The target is a GNAT-like C-terminal domain-containing protein from Kribbella, and our sequence may cover just one domain of it. The site is a largely hydrophobic patch of loops and strands, where exposed backbone also offers hydrogen bonds.

Here is the target: MLSTHRQVTGRAGAGLFPLWGPPLRFRSADVQIGRHSFTRAQLALGDGPAGYGLMIHVPPIGPLDATASEESISAAERYFAQWYPEEPVTVFSCTSWLLDPQLAEYLHPESNILRFQRRFTLLPELPPDDPHEGDREMMRLGLQVTPPERSLEAEDLARVPQHTTLQRAFVAHLRSGRHWAKRTGVRLPAAP

And here is the starting binder, a nanobody: QVQLQESGGGLVQPGGSLRLSCAASGSISSFVFLGWYRQAPGKQRELVAAIILGSFIKYADSVKGRFTISRDNAKNTVYLQMNSLKPEDTAVYYCTAQPFGEDDLYWGQGTQVTVSS

Predicted complex (target, then binder):
């Protein structure tokens, strides 16, 4: 039985926590395949396994190029079908600040981030336990600035450089009294 | 375009049960999200229960163990079985659905549930 675990998800980057029964472990091994890395996951359901999925991660190793991203996902489908045939992938998921639709208020519609977002079906937002969770993730992963463990305050925002559109968007959004969100998007594997 | 129609609401005593139904005008087997939200007077809408990707079920903490979401793909119907009802469950209950490939939820008109002594 796989169930959703509510503890800190930052160890796996972004995604649904893969939870495990006693003989299973999913969280410790990301497989890098081109632009993305991938974590095997078992989908939870109330009375048994619902199937298998792959969590997509977006490591900060360069631009989120649309062609590189699609090639990576396609290669992952082939890799996991070859090496884990007993785990047929029924869904890809990505949980990240990158999927926050509020970014469209600040970024060009053809930016790499917004093009990446459009590849997913965005699931409804669930209220976070901590309203700053998305803010800290975007600060840490998107801006590569270490956030404080506490609520963000004006002096923390003042330390963010203002050189890029993303940096300016981060600060402006928070100063307007709003928060950034980790969002989850899903996509289906390509049809056989 | 998906149309959703709720039924089964009403007045019930605390501790009682109701079963809500939601008929959809499309094949629900292809939806990424099927769910129930509720809105009490003066409060924001909140998620009650959802079926995600046809199999993953999530409940609000306040209803776990008392409510059960289910579906019948042949009838294109989603259900919410509500047991051990409390006055705090009083709200308008909305069925929601999200087809794969669409980012917005479709909403029904809502059905009133009133739990009162």
């Amino acid at each position: 039985m796989l169930s959703t675990h509510r503890q800190v998800t930052g160890r796996a980057g972004a995604g649904l926590f893969p939870l495990w029964g006693p003989p299973l472990r999913f969280r410790s091994a990301d497989v890098q395949i081109g632009r993305h890395s991938f974590t095997r996951a078992q989908l939870a359901l109330g009375d048994g396994p619902a199937g298998y999925g792959l969590m997509i991660h977006v490591p900060p190793i360069g631009p989120l190029d649309a062609t590189a991203s699609e090639e990576s996902i396609s290669a992952a489908e082939r890799y996991f079908a070859q090496w884990y045939p007993e785990e047929p992938v029924t869904v890809f998921s990505c949980t990240s600040w990158l999927l926050d639709p509020q970014l469209a208020e600040y970024l060009h519609p053809e930016s790499n981030i917004l093009r990446f977002q459009r590849r997913f079906t965005l699931l409804p937002e669930l209220p976070p336990d901590d309203p700053h969770e998305g803010d800290r993730e975007m600060m840490r992963l998107g801006l590569q600035v270490t956030p404080p463990e506490r609520s963000l305050e004006a002096e923390d925002l003042a330390r963010v450089p203002q050189h890029t559109t993303l940096q300016r968007a981060f600060v402006a959004h928070l100063r307007s009294g709003r928060h950034w969100a980790k969002r989850t998007g899903v996509r289906l594997p390509a049809a056989p | 375009q998906v149309q959703l129609q709720e039924s089964g609401g009403g007045l019930v005593q605390p501790g009682g049960s109701l079963r809500l139904s939601c008929a959809a005008s499309g094949s629900i087997s292809s939806f990424v999200f099927l769910g129930w939200y509720r809105q009490a007077p003066g409060k924001q809408r909140e998620l009650v229960a959802a079926i995600i990707l046809g199999s993953f079920i999530k409940y609000a903490d306040s209803v776990k163990g008392r409510f059960t979401i289910s579906r019948d793909n042949a009838k294109n119907t989603v259900y919410l079985q509500m047991n051990s009802l409390k006055p705090e469950d009083t709200a308008v209950y909305y069925c929601t659905a999200q087809p794969f490939g669409e980012d917005d939820l479709y909403w029904g008109q809502g059905t009133q549930v009133t739990v009162s002594s």

Residues are numbered sequentially along each chain, without an antibody numbering scheme. Every structure and binding effect here is computed, with a model scoring the interface in place of an experiment. Each mutant is compared with the parent sequence, the best design so far, and all swaps are in the binder.

## Mutant 1: F33W

We begin in CDR1, where F33 rests on the target's P124. Swapping in tryptophan makes no real difference in silico, so the parent sequence stays. The larger ring keeps P124 and also reaches the target's L126, but extra contact does not necessarily make a better design.

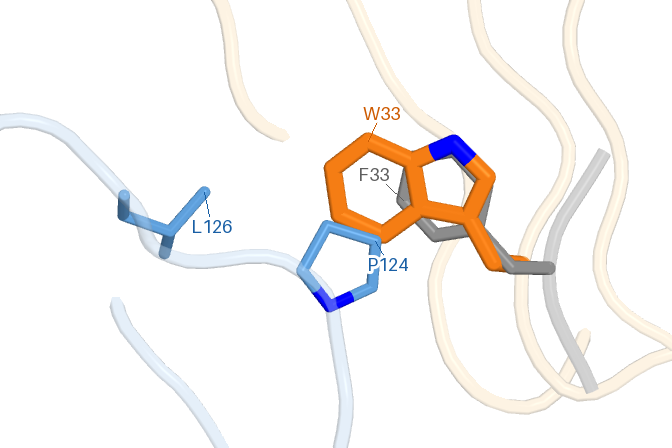
F33W beside target P124 and L126, with the old side chain gray, the new one orange and target residues blue. These views use one predicted model apiece and draw its polar contacts as dashes; the discussion ignores those that don't recur across predictions.

## Mutant 2: F56H

F56, in CDR2, only grazes the target's A44. With histidine there, the score is essentially level, and we keep phenylalanine. H56 makes no lasting contact, which suggests there is little to lose here in this pose.

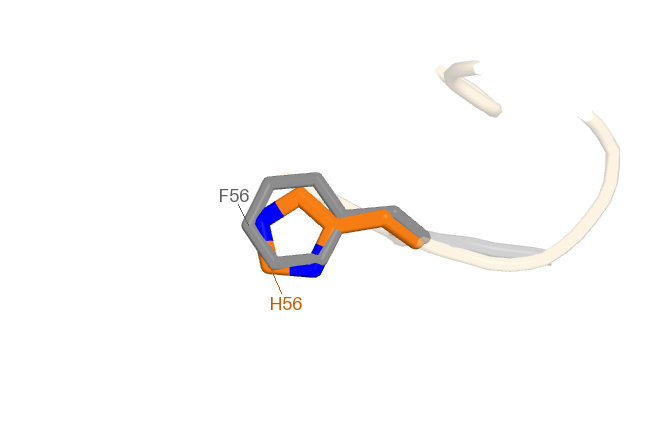
F56H, with the old binder overlaid on the new pose and no target residue near enough to draw.

## Mutant 3: F33P and L105I

F33 and CDR3's L105 both lean on the target's P124. This pair of swaps underperforms in silico, and the model cannot place the binder with confidence. Proline may strain the backbone, or isoleucine's branching may fit poorly; we cannot separate the two.

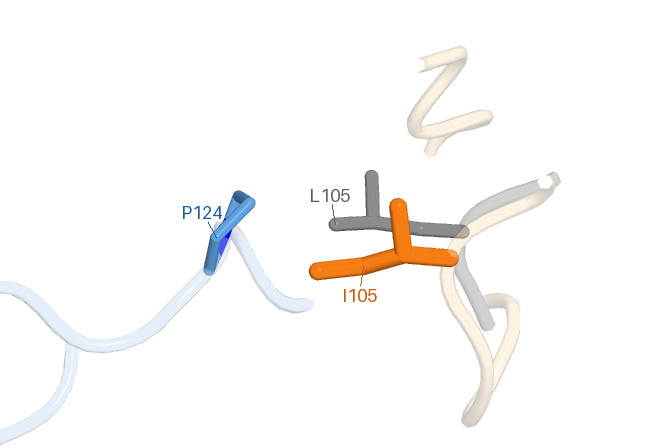
L105I near target P124, with the mutant overlaid on the earlier pose.

## Mutant 4: F33S and F100L

Here two rings go: F33, on the target's P124, and CDR3's F100, on its T121, R187 and L188. The combination is expected to hurt, and no reliable pose emerges. Lost hydrophobic surface at either position could be responsible.

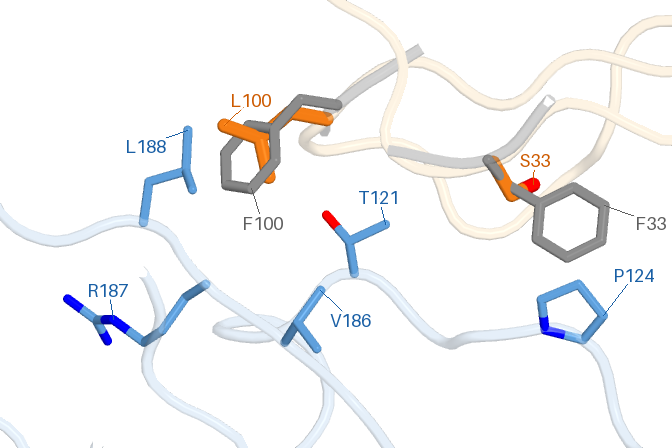
F100L and F33S with target T121, P124, V186, R187 and L188.

## Mutant 5: V32I and L53G

V32 in CDR1 touches the target's L123, while L53 in CDR2 covers its V186. By the score, this mutant is inferior, and its placement is uncertain. Glycine removes a whole hydrophobic side chain, a plausible cost, though isoleucine could also crowd position 32.

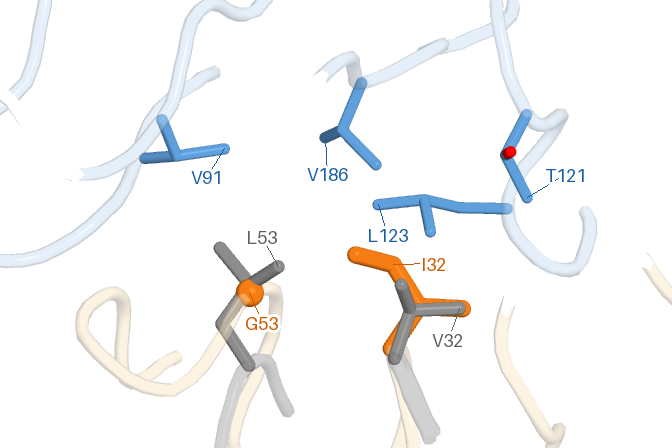
L53G and V32I with target V91, T121, L123 and V186.

## Mutant 6: F56I and L105G

These swaps alter F56's glancing contact with target A44 and L105's packing against target P124. In silico, the mutant underperforms and has no dependable pose. Since position 56 tolerates histidine, I suspect the missing leucine, although neither swap is isolated.

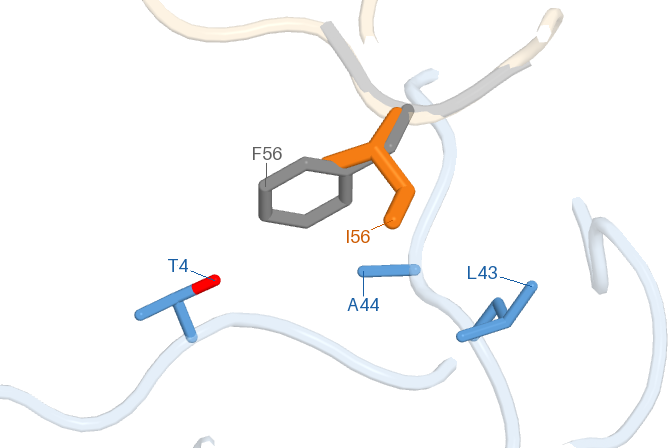
F56I near target T4, L43 and A44, with the mutant overlaid on the earlier pose.

## Mutant 7: L53I

Now L53, which lies against the target's V186, becomes its isomer. The swap is expected neither to help nor to hurt, so leucine stays. I53 still meets V186, suggesting that either aliphatic shape serves.

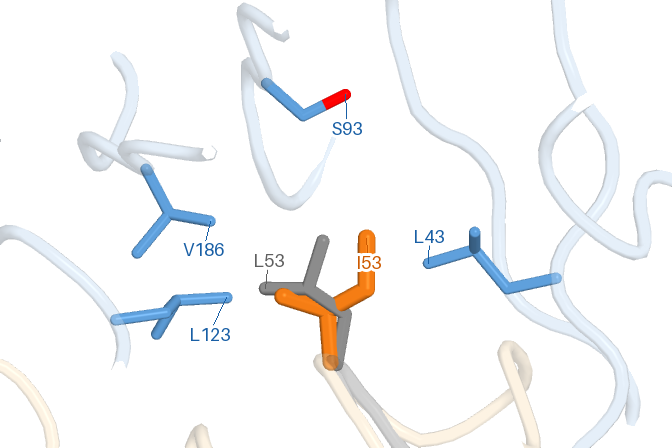
L53I with target L43, S93, L123 and V186, the old binder overlaid on the new pose.

## Mutant 8: L105F

This swap puts an aromatic ring where L105 meets the target's P124. The result is inferior by the score, with no trustworthy pose. Hydrophobicity alone seems insufficient here, and the ring may be the wrong shape.

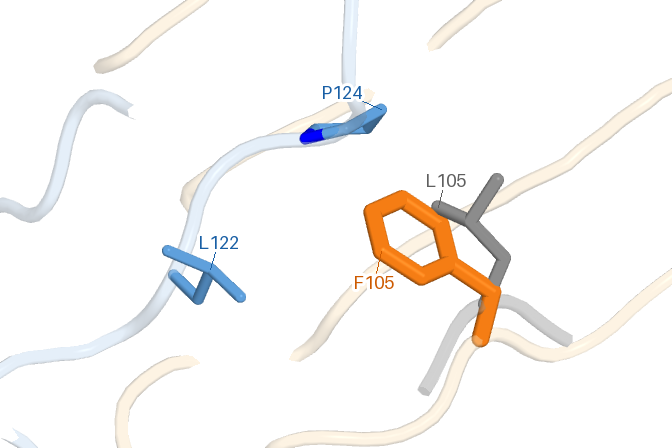
L105F near target L122 and P124, with the mutant overlaid on the earlier pose.

## Mutant 9: L105S

The same leucine on the target's P124 now becomes small and polar. We expect serine to hurt, going by the model, which again finds no convincing placement. With both larger and smaller replacements faring poorly, leucine's particular fit probably matters.

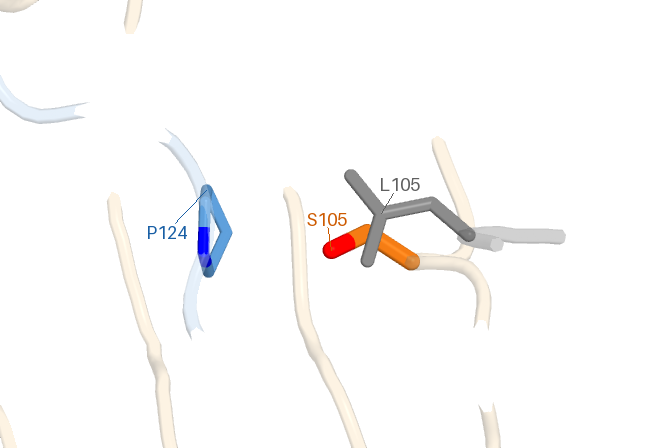
L105S beside target P124.

## Mutant 10: F33Y

Back at F33, against the target's P124, we add just a hydroxyl. Tyrosine underperforms in silico and leaves the pose unresolved. Bulk alone cannot explain that, since tryptophan is tolerated; perhaps the hydroxyl lacks a partner in these nonpolar surroundings.

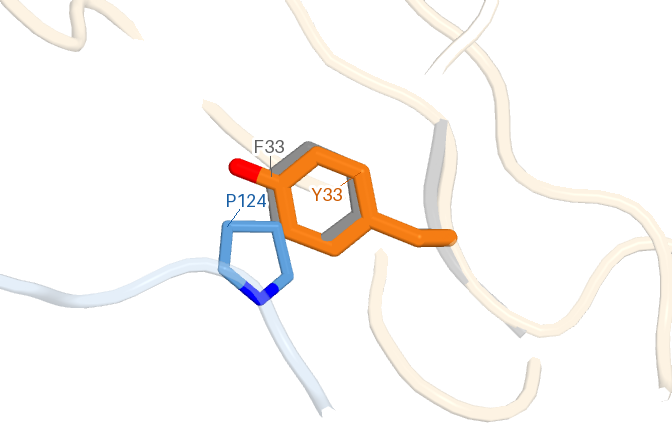
F33Y near target P124, with the mutant overlaid on the earlier pose.

## Mutant 11: Q98W and D103I

Q98 and D103, both in CDR3, hydrogen-bond to the backbone of the target's L122. Making both hydrophobic is expected to hurt, and no credible pose results. Neither replacement is likely to reproduce those bonds, though we cannot apportion the loss.

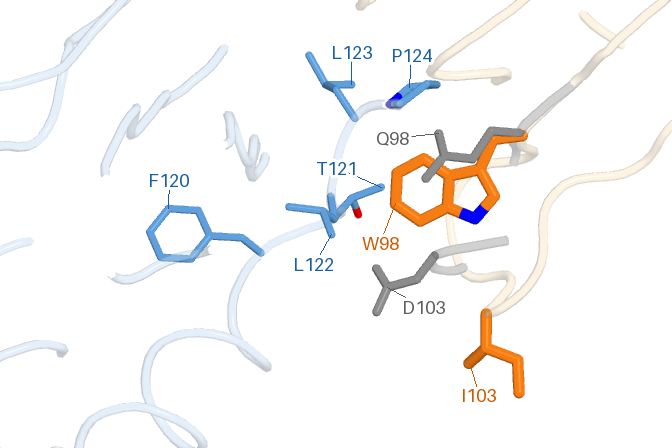
Q98W and D103I near target F120 through P124, with the mutant overlaid on the earlier pose.

## Mutant 12: V32D and D103T

V32 sits against the target's L123, and D103 bonds to its L122 backbone. The score rates this pair inferior, and the binder's position is unclear. A charge beside leucine could be costly, or threonine may be too short to keep the bond.

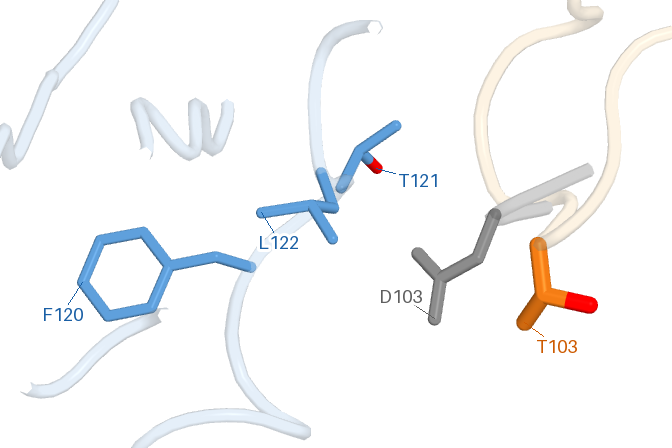
D103T near target F120, T121 and L122, with the mutant overlaid on the earlier pose.

## Mutant 13: D103N

This time D103, with its bond to the target's L122 backbone, changes alone to the matching amide. The mutant outperforms in silico and becomes the parent sequence. The pose shifts, and N103 keeps the hydrogen bond while also packing against L122. A neutral amide is probably easier to bury here than a carboxylate, and it can donate hydrogen bonds as well as accept them.

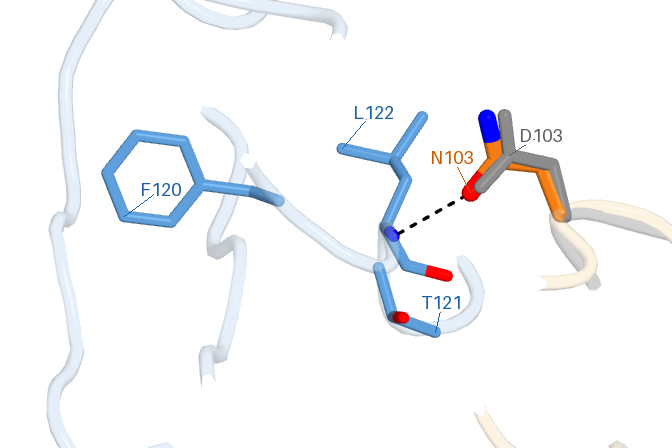
D103N with target F120, T121 and L122.

## Mutant 14: F33L and I57Q

F33 contacts the target's P124, whereas I57 in CDR2 has no persistent contact. Together, the swaps are superior by the score, and both are carried forward. L33 retains P124 and adds the target's W20, while Q57 still makes no lasting contact. Elsewhere, binder V32 gains target T121, framework L47 gains target L126, and binder F100 loses T121. Leucine may let the surfaces settle together differently, but without single swaps we cannot credit it alone.

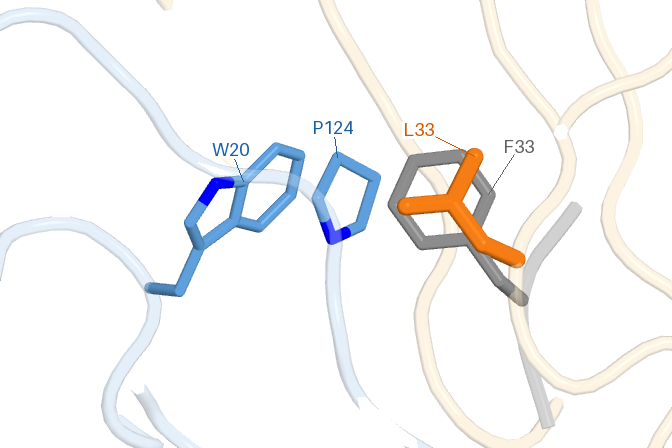
F33L with target W20 and P124.

## Mutant 15: F100Y

In the current parent sequence, F100 packs only against the target's L188. Tyrosine is expected to help, and we keep it. Y100 lies against target T121, R187 and L188 and hydrogen-bonds to the L188 backbone. The likely advantage is a ring that preserves packing while its hydroxyl finds a partner.

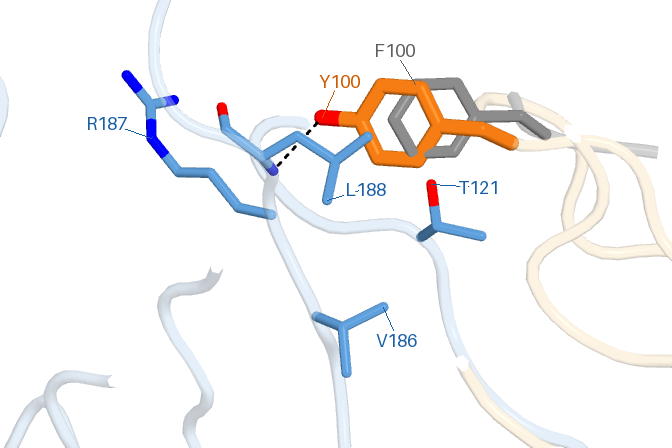
F100Y with target T121, V186, R187 and L188.

## What the target wants

The best design carries F33L, I57Q, F100Y and D103N. It far outperforms the start in silico, and its interface is predicted with confidence.

Its sequence is: QVQLQESGGGLVQPGGSLRLSCAASGSISSFVLLGWYRQAPGKQRELVAAIILGSFQKYADSVKGRFTISRDNAKNTVYLQMNSLKPEDTAVYYCTAQPYGENDLYWGQGTQVTVSS

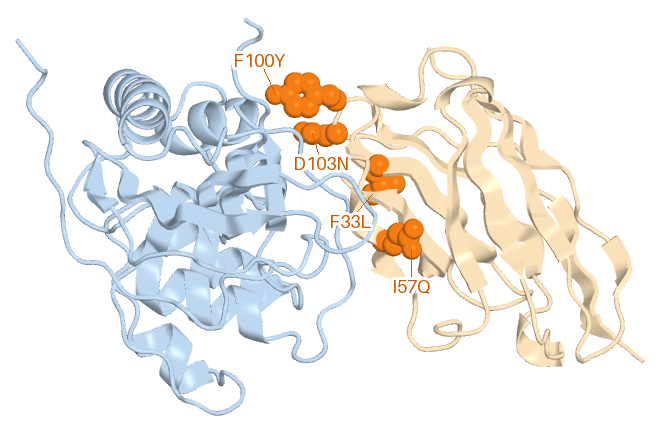
The final complex, with the target pale blue, the binder pale orange and changed side chains as orange spheres.

The predictions favor polar CDR3 contacts surrounded by well-fitted hydrophobic ones. Binder Q98 and N103 hydrogen-bond to the target's L122 backbone, with amide preferred over acid at 103. The binder's G101 backbone bonds to target T121, and tyrosine at 100 combines packing with a bond to the target's L188 backbone.

Around them, the model favors binder L33 on target W20 and P124, tested only alongside Q57, and L105 on P124. Position 53 takes leucine or isoleucine against target V186. Binder V32 covers target L123, L47 meets W20 and L126, I52 meets W20, and F56 now rests on P22 and L43.

The predictions argue against tyrosine at 33 and phenylalanine or serine at 105. More tentatively, since the evidence comes from paired swaps, avoid stripping away hydrophobic side chains, putting a charge at 32, or making 98 and 103 nonpolar.